The target is hydantoin racemase from Pseudomonadota.

Target sequence: MDYPVVGLAETGMLTACMVGKRFSIVSFARALAPWYRETVEWHQLVDRLASIRMPDTDFSNINDVQTEMQTTLVALAQSAVTEDQADVIVFGGAPLSGLVKEVIKEIPVPVIDCAAAAVMQLETLIRLQLRRPVAGTFRRPPAKPSTGLTSELARRIGHQDN

Starting minibinder sequence: DREMEVQELYALVNELHDRYPDSPKAQKYKRQADALYDQFKKNKGPKNLDRYADEMFDIVIKMIKEAN

Folding the sequences together gives this model.
């Protein structure tokens, strides 16, 4: 079956656009910042982006990472609200799944959990009986199903001219 | 790329498992996803990455359709 595929960042950003005017992406590693910038631009959401914020420091072990990361990411989210004028915070990346419920009261704007948003959006697309398009600019490649990333972003990264 | 895809799909499995804590089907699929993810961590060859992503996606779809 050719079920629709959604991305974590994709659904987080689109959900944020339903809730506020400008969103900031807060994630855990600076190496991801260029990827998030490319993703925002590819989805044509630059005018909805307030900022992308990443921590400056490496975390030293797994226990420190969970506690230290939570404190750091909350501080980055709060700065995105006060300094970057974000209406919504998107916590980006699979390792941040579940963080929102722990910190929602510390952040004065809506906060998006990308994994939760992705699950609910995928359920919605399946319940609406939507399939990938077979015509137009976003059509699936012949004889091969789409990957788990957004199909268009994966094709652009993989050099879609062949 | 494909590694990120497997990681993101596994995050969806974990979200679904947390949503249905009393579902035996969700627990069954979570165990399958855990075994698959352990294989992914040990064997990341390009041929295996396509299989891991496809199988993890199938688990996500089954959880959505069967844990309701």
């Amino acid at each position: 079956m050719d079920y629709p595929v959604v991305g974590l960042a994709e659904t987080g950003m689109l959900t944020a656009c339903m809730v506020g005017k400008r969103f900031s992406i807060v994630s855990f590693a600076r190496a991801l910042a260029p990827w998030y910038r490319e993703t925002v631009e590819w989805h044509q959401l630059v005018d909805r982006l307030a900022s992308i914020r990443m921590p400056d420091t490496d975390f030293s072990n797994i226990n420190d990472v969970q506690t230290e990361m939570q404190t750091t990411l909350v501080a980055l989210a709060q700065s995105a609200v006060t300094e970057d004028q974000a209406d919504v915070i998107v916590f980006g990346g699979a390792p941040l799944s579940g963080l929102v419920k722990e910190v929602i009261k510390e952040i004065p704007v809506p906060v998006i959990d990308c994994a939760a948003a992705a699950v609910m959006q995928l359920e919605t697309l399946i319940r609406l009986q939507l399939r990938r398009p077979v015509a137009g600019t976003f059509r699936r490649p012949p004889a091969k199903p789409s990957t788990g990333l957004t199909s268009e972003l994966a094709r652009r990264i993989g050099h879609q001219d062949n | 790329d494909r590694e990120m895809e497997v990681q993101e799909l596994y995050a969806l499995v974990n979200e679904l498992h947390d949503r249905y804590p009393d579902s035996p089907k969700a627990q069954k699929y979570k165990r399958q996803a855990d075994a698959l993810y352990d294989q992914f961590k040990k064997n990341k060859g390009p041929k295996n990455l396509d299989r891991y992503a496809d199988e993890m996606f199938d688990i996500v779809i089954k959880m959505i359709k069967e844990a309701n």

Every structure and every effect on binding described here is computed, not measured.

## Variant 1: Glu15Gln

With Glu15Gln, in the binder's first helix, the design ranks about level with the start. Glu15 lies against target Ala115, Ala116 and Val119, close to the like charge of target Asp113. Glutamine keeps that packing, removes the charge and forms a hydrogen bond to target Ser97. However, the binder shifts and its Leu12 loses contact with target Leu8, which may cancel any benefit. The starting design remains the running best.

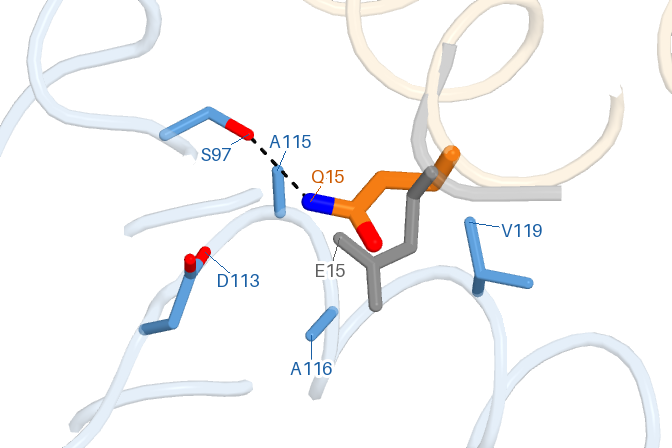
Glu15Gln, with the old side chain in gray, the new one in orange, and target Ser97, Asp113, Ala115, Ala116 and Val119 in blue. In every panel, a dashed line is a polar contact in that particular model; some don't hold up in repeat predictions, and the text doesn't count them.

## Variant 2: Glu8Asp

The predicted effect of Glu8Asp, also in helix 1, is neutral, and the replacement is not kept. Aspartate carries the same charge on a side chain one carbon shorter. The pose adjusts and either residue packs against target Leu8, so this contact seems not to need glutamate's full reach.

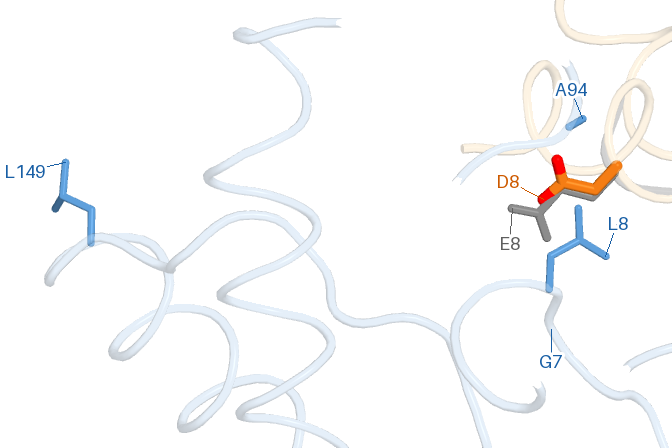
Glu8Asp beside target Gly7, Leu8, Ala94 and Leu149.

## Variant 3: Ile61Leu

Ile61Leu, in helix 3, ranks lower than the running best and is dropped. Ile61 rests against the ring of target Tyr3, whereas the leucine variant cannot be placed reliably on the target. The two side chains are equal in size and similarly hydrophobic, which suggests that the position of the branch matters here.

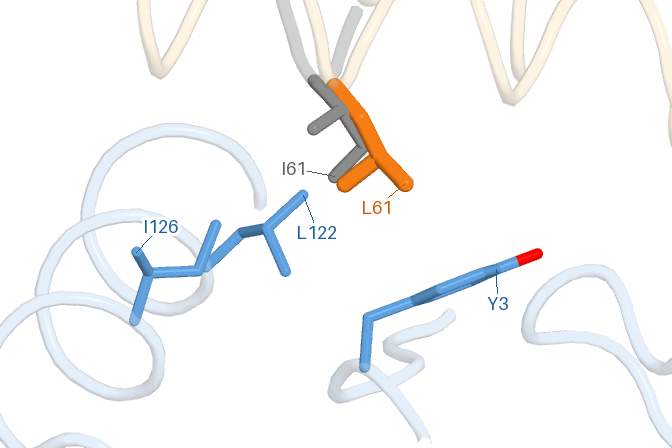
Ile61Leu with target Tyr3, Leu122 and Ile126.

## Variant 4: Phe57Tyr and Lys65Asn

Together, Phe57Tyr and Lys65Asn in helix 3 leave predicted binding about the same. Tyrosine preserves the packing of Phe57 against target Tyr3 and Val5 and adds hydrogen bonding to the backbone of target Tyr3 and Pro4. The shorter Asn65 gives up lysine's hydrogen bond to target Tyr3 and only grazes that residue and Ile126. A gain and a loss may balance in the shifted pose, but their effects cannot be separated. Neither replacement is retained.

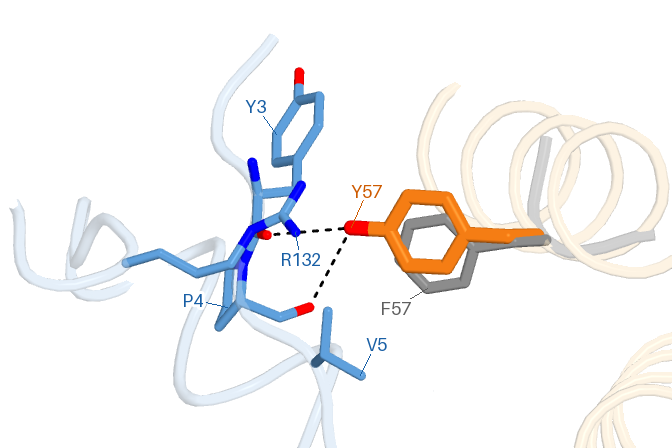
Phe57Tyr near target Tyr3, Pro4, Val5 and Arg132.

## Variant 5: Ala11Ser and Arg19His

The variant carrying Ala11Ser and Arg19His in helix 1 is expected to be a far weaker binder and is discarded. In the running best, Ala11 only brushes target Ala94, Ser97 and Ala115, while Arg19 forms a salt bridge with target Glu123. Histidine is shorter and mostly uncharged, so loss of that bridge is a plausible cause. The variant has no dependable pose, however, and the polar serine could also contribute.

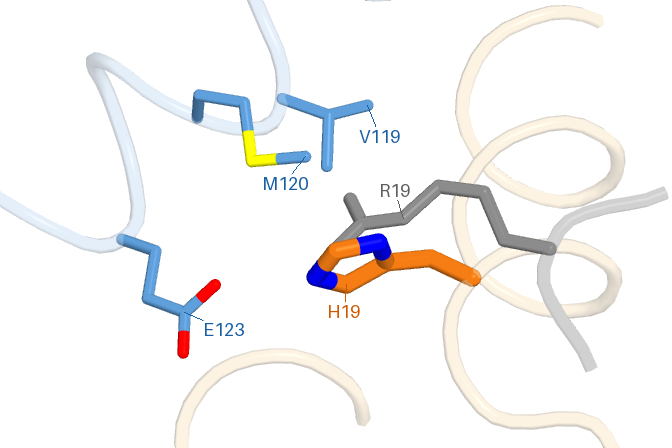
Arg19His with target Val119, Met120 and Glu123.

## Variant 6: Glu8Met

Glu8Met makes a poorer predicted binder, so glutamate stays. Because Glu8 packs against target Leu8, a flexible hydrophobic side chain might seem a natural fit, yet the modelled complex becomes uncertain. The acidic group may provide something that nonpolar packing cannot.

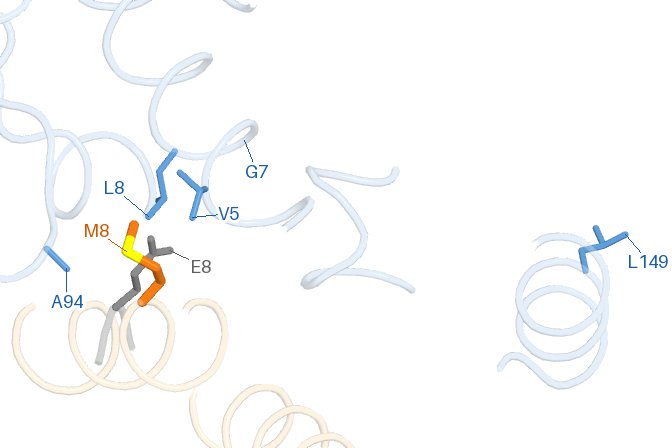
Glu8Met among target Val5, Gly7, Leu8, Ala94 and Leu149.

## Variant 7: Glu8Val

Glu8Val has a negative predicted effect and is set aside. Valine is short, uncharged and branched next to the backbone, and it favors helices less than glutamate does. Any of these differences could matter beside target Leu8, but the placement is too uncertain to show new contacts.

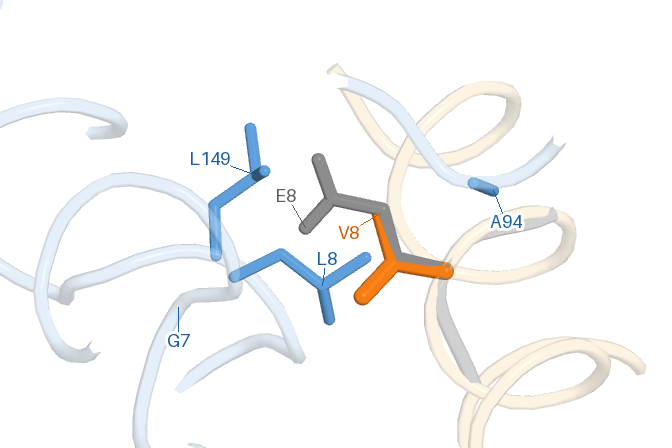
Glu8Val, with the variant superposed on the earlier design's pose, near target Gly7, Leu8, Ala94 and Leu149.

## Variant 8: Glu15Asp and Asn68Phe

Combining Glu15Asp in helix 1 with Asn68Phe at the binder's C-terminus gives a design that ranks lower. Aspartate retains the negative charge that lies near target Asp113 and offers less carbon to cover target Ala115, Ala116 and Val119. Phenylalanine replaces a loop residue that only skims target Arg127. Without a trustworthy pose, this variant alone cannot show which replacement is responsible. The running best is unchanged.

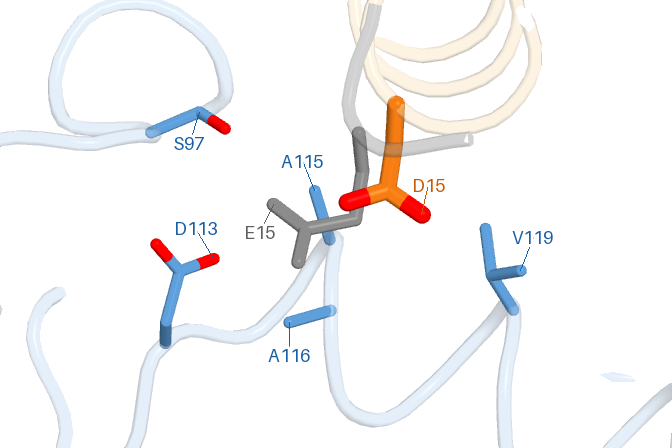
Glu15Asp with target Ser97, Asp113, Ala115, Ala116 and Val119.

## Variant 9: Asn68Phe

On its own, Asn68Phe ranks about the same as the running best and is not adopted. The ring packs against target Leu122, Glu123 and Ile126, and in the shifted pose binder Tyr20 hydrogen-bonds to target Glu123. In exchange, binder Leu12, Phe57 and Ile64 lose their packing with target Val119, Tyr3 and Glu123, respectively. New contacts at the edge appear to be offset by these losses. The result also points to Glu15Asp, alone or in combination, as the liability in variant 8.

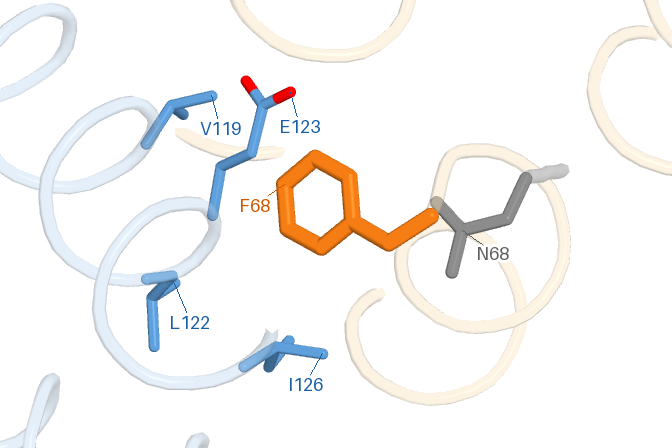
Asn68Phe, with the old binder superposed on the new pose, beside target Val119, Leu122, Glu123 and Ile126.

## Variant 10: Glu15Tyr

Glu15Tyr yields a better predicted binder, which becomes the running best. Tyrosine removes the like charge near target Asp113 and lies against target Ala116 and Val119. As the binder resettles, helix 3 gains packing: Phe57 with target Leu122, Ile61 with target Ile126, and Lys65 with target Tyr3. Glutamine also removes the charge but brings no net gain, so the benefit probably comes from the broad aromatic ring and the accompanying change in pose.

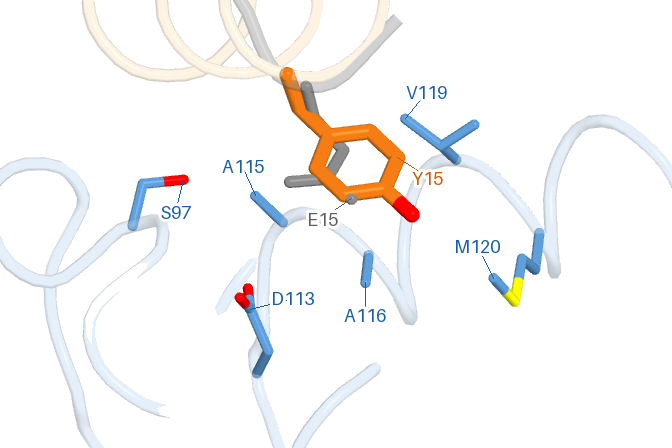
Glu15Tyr with target Ser97, Asp113, Ala115, Ala116, Val119 and Met120.

## Variant 11: Leu12Met

Leu12Met, in helix 1, ranks higher and is carried forward alongside Tyr15. Leucine contacts target Leu8, Ala115, Ala118 and Val119. Methionine keeps all of these except Ala115, and binder Tyr15 now reaches target Met120. The longer, unbranched side chain may adapt more easily to this hydrophobic patch and let its neighbor settle against the target helix.

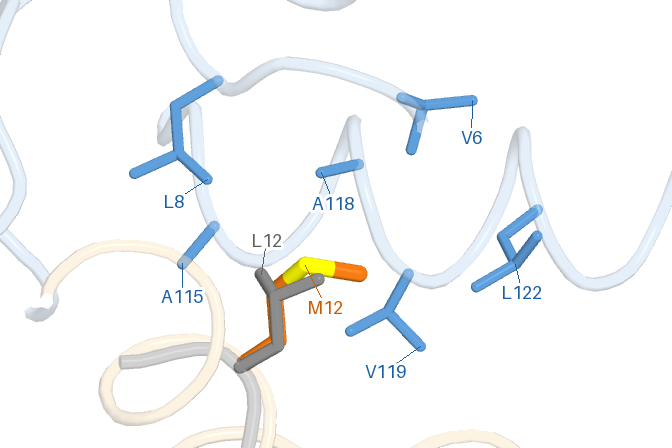
Leu12Met among target Val6, Leu8, Ala115, Ala118, Val119 and Leu122.

## Variant 12: Glu8Trp

The predicted effect of Glu8Trp is negative, and it is not kept. In the current running best, Glu8 both packs against target Leu8 and hydrogen-bonds to its backbone. Tryptophan spreads across target Leu8, Gly92, Gly93 and Ala94 but forfeits that bond, and binder Ile64 loses contact with target Ile126. Covering more surface apparently fails to repay these losses.

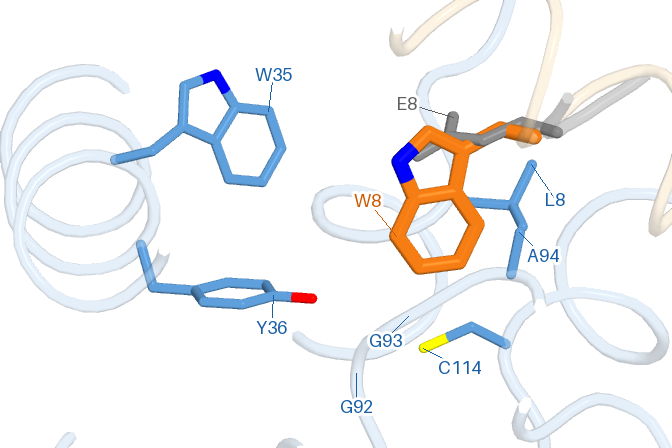
Glu8Trp with surrounding target residues, including Leu8, Trp35, Gly92, Gly93 and Ala94.

## Variant 13: Gln7Tyr

Gln7Tyr, in helix 1, makes little difference to predicted binding, so the running best stands. Gln7 has only a glancing contact with target Ala94, whereas tyrosine packs against target Ile157. The pose moves, bringing binder Met12 to target Leu122 and taking binder Arg2 away from target Arg140. Binder Met4 also comes off target Trp35, which may offset those gains.

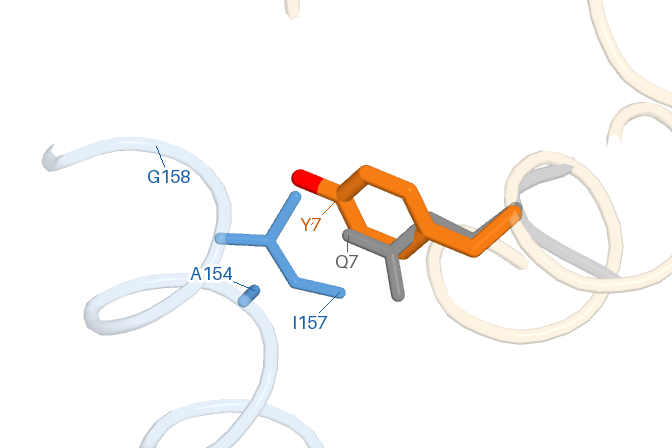
Gln7Tyr, with the old binder overlaid on the new pose, near target Ala154, Ile157 and Gly158.

## Variant 14: Met12Ile

Met12Ile gives a much poorer predicted binder, and methionine is retained. Isoleucine touches the same target residues, Leu8, Ala118 and Val119, while binder Tyr15 loses target Met120. That small difference does not explain so large a drop. Since leucine also ranks below methionine, branching may fit poorly here, especially next to the backbone.

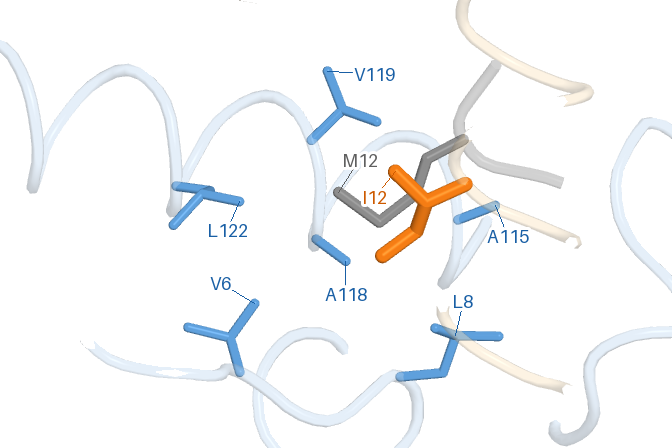
Met12Ile with target Val6, Leu8, Ala115, Ala118, Val119 and Leu122.

## Variant 15: Arg2Ile

Arg2Ile, at the start of helix 1, has an essentially neutral predicted effect and is left out. Arg2 sits near the positive charge of target Arg140, while isoleucine makes no consistent contact with the target. Any repulsion between the two flexible arginines is probably too mild for its removal to matter.

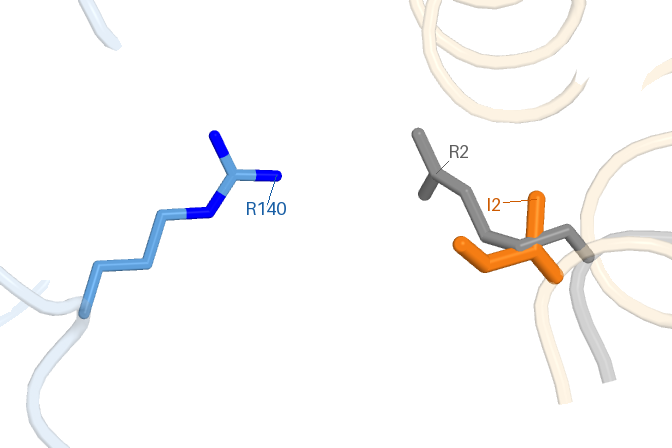
Arg2Ile and target Arg140.

## Variant 16: Tyr15Gln and Phe57Leu

With Tyr15Gln and Phe57Leu, the design is expected to be a weaker binder, and both are discarded. Gln15 hydrogen-bonds to target Ser97 and Asp113 and packs against Ala115 and Ala116, but lacks tyrosine's contacts with target Val119 and Met120. Phe57 covers target Met1, Tyr3 and Val5, whereas leucine scarcely reaches target Val5 and Leu122. The pose shifts and binder Met12 gains target Leu122. The lost aromatic packing seems to outweigh the new contacts, though each replacement's share is unknown.

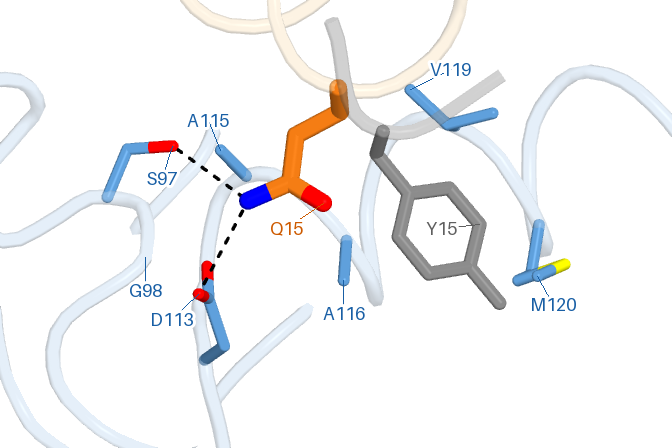
Tyr15Gln with target residues including Ser97, Asp113, Ala115, Ala116, Val119 and Met120.

## Variant 17: Glu8Asp and Phe57His

With Glu8Asp and Phe57His, the design is expected to be a stronger binder and becomes the running best. Asp8 keeps the packing and backbone hydrogen bond with target Leu8 and adds contact with target Gly7. His57 still presents a ring to target Tyr3 and Val5, no longer touches Met1, and hydrogen-bonds to the backbone of target Pro4. Elsewhere, binder Ala11 gains target Leu8 and binder Met12 gains target Leu122, while binder Tyr15 loses target Met120.

Compact polar side chains may suit the accessible backbone along this target loop. Glu8Asp alone is neutral in variant 2, but in a different background, so the credit belongs to the pair.

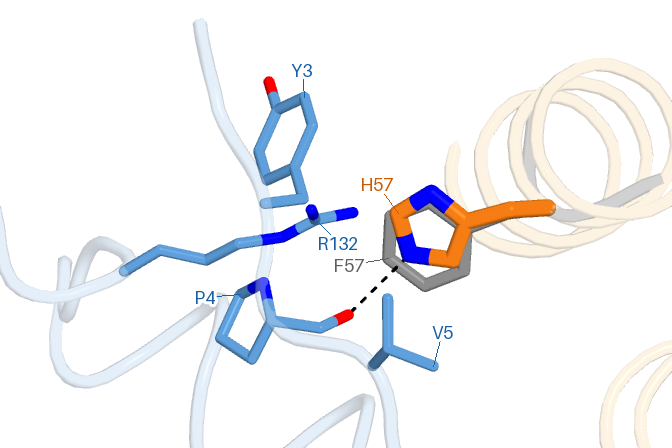
Phe57His, with the old binder superposed on the new pose, beside target Tyr3, Pro4, Val5 and Arg132.

## Variant 18: Leu16Asp

Leu16Asp, in helix 1, ranks lower and is dropped. Both side chains contact target Val119, and binder Tyr15 and Ile61 even gain packing with target Met120 and Ile126, respectively, so the contacts alone do not explain the result. A likely cost is stripping water from a carboxylate to set it against a nonpolar valine. Aspartate is also a poorer helix former than leucine.

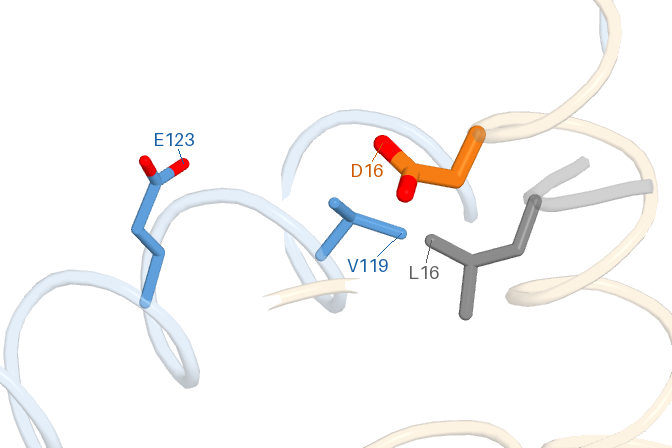
Leu16Asp near target Val119 and Glu123.

## Variant 19: Asp8Lys

Asp8Lys has a strongly negative predicted effect, so aspartate stays. Lysine still lies against target Leu8 but loses the backbone hydrogen bond and the contact with target Gly7. Binder Glu5 also parts from target Val5, and binder Ala11 from target Leu8. A carboxylate can accept a hydrogen bond from a backbone NH, which lysine's ammonium group cannot. A need for a good acceptor would also fit the results for methionine, valine and tryptophan.

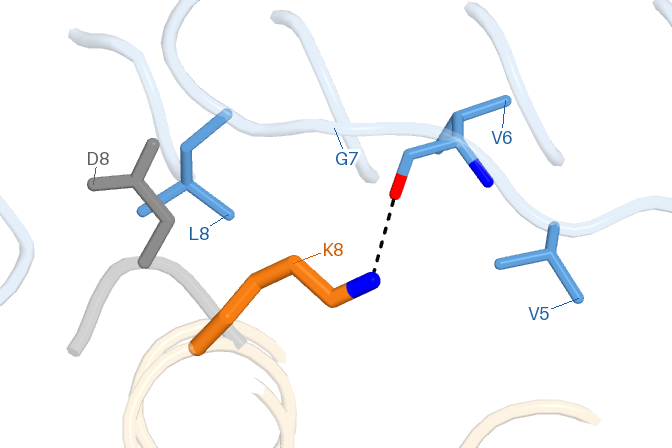
Asp8Lys beside target Val5, Val6, Gly7 and Leu8.

## What this target wants from a binder

The overall best design is variant 17, which carries Glu8Asp, Leu12Met, Glu15Tyr and Phe57His. It ranks far higher than the start, and its interface is predicted with confidence.

Final sequence: DREMEVQDLYAMVNYLHDRYPDSPKAQKYKRQADALYDQFKKNKGPKNLDRYADEMHDIVIKMIKEAN

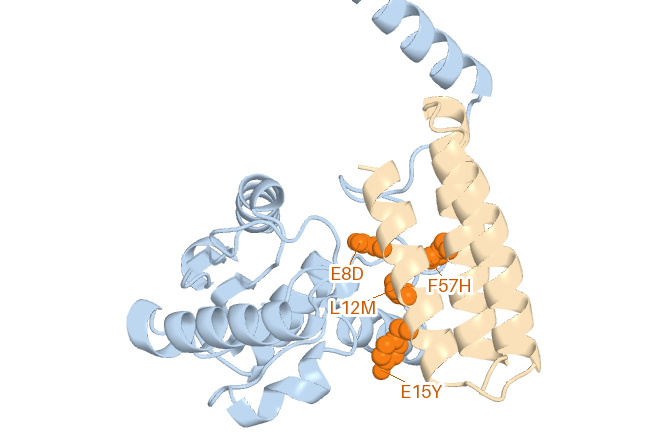
The whole final complex, with the target in pale blue, the binder in pale orange and the side chains that differ from the start as orange spheres.

The predictions favor a largely hydrophobic face against the target helix that runs from Ala115 to Ile126. On binder helix 1, this means a flexible, unbranched methionine at position 12, an aromatic tyrosine at 15 and a nonpolar leucine at 16. Ile61 and Ile64 extend the face from helix 3, while binder Met4 and Ala11 cover target Trp35 and Leu8, respectively.

Along the target's Tyr3 to Leu8 stretch, they favor side chains that combine packing with hydrogen bonds to the backbone: an acid at binder position 8 and a ring at 57, with aspartate and histidine the best pairing tried. The best design also preserves the salt bridge from binder Arg19 to target Glu123 and the hydrogen bond from binder Lys65 to target Tyr3, though neither position is tested alone.

In the binder, the predictions argue against hydrophobic or positive residues at 8, isoleucine at 12, aspartate at 16 and probably at 15, and leucine at 61. Adding aromatic contacts at positions 7 and 68, or removing the charge at 2, brings no clear predicted gain.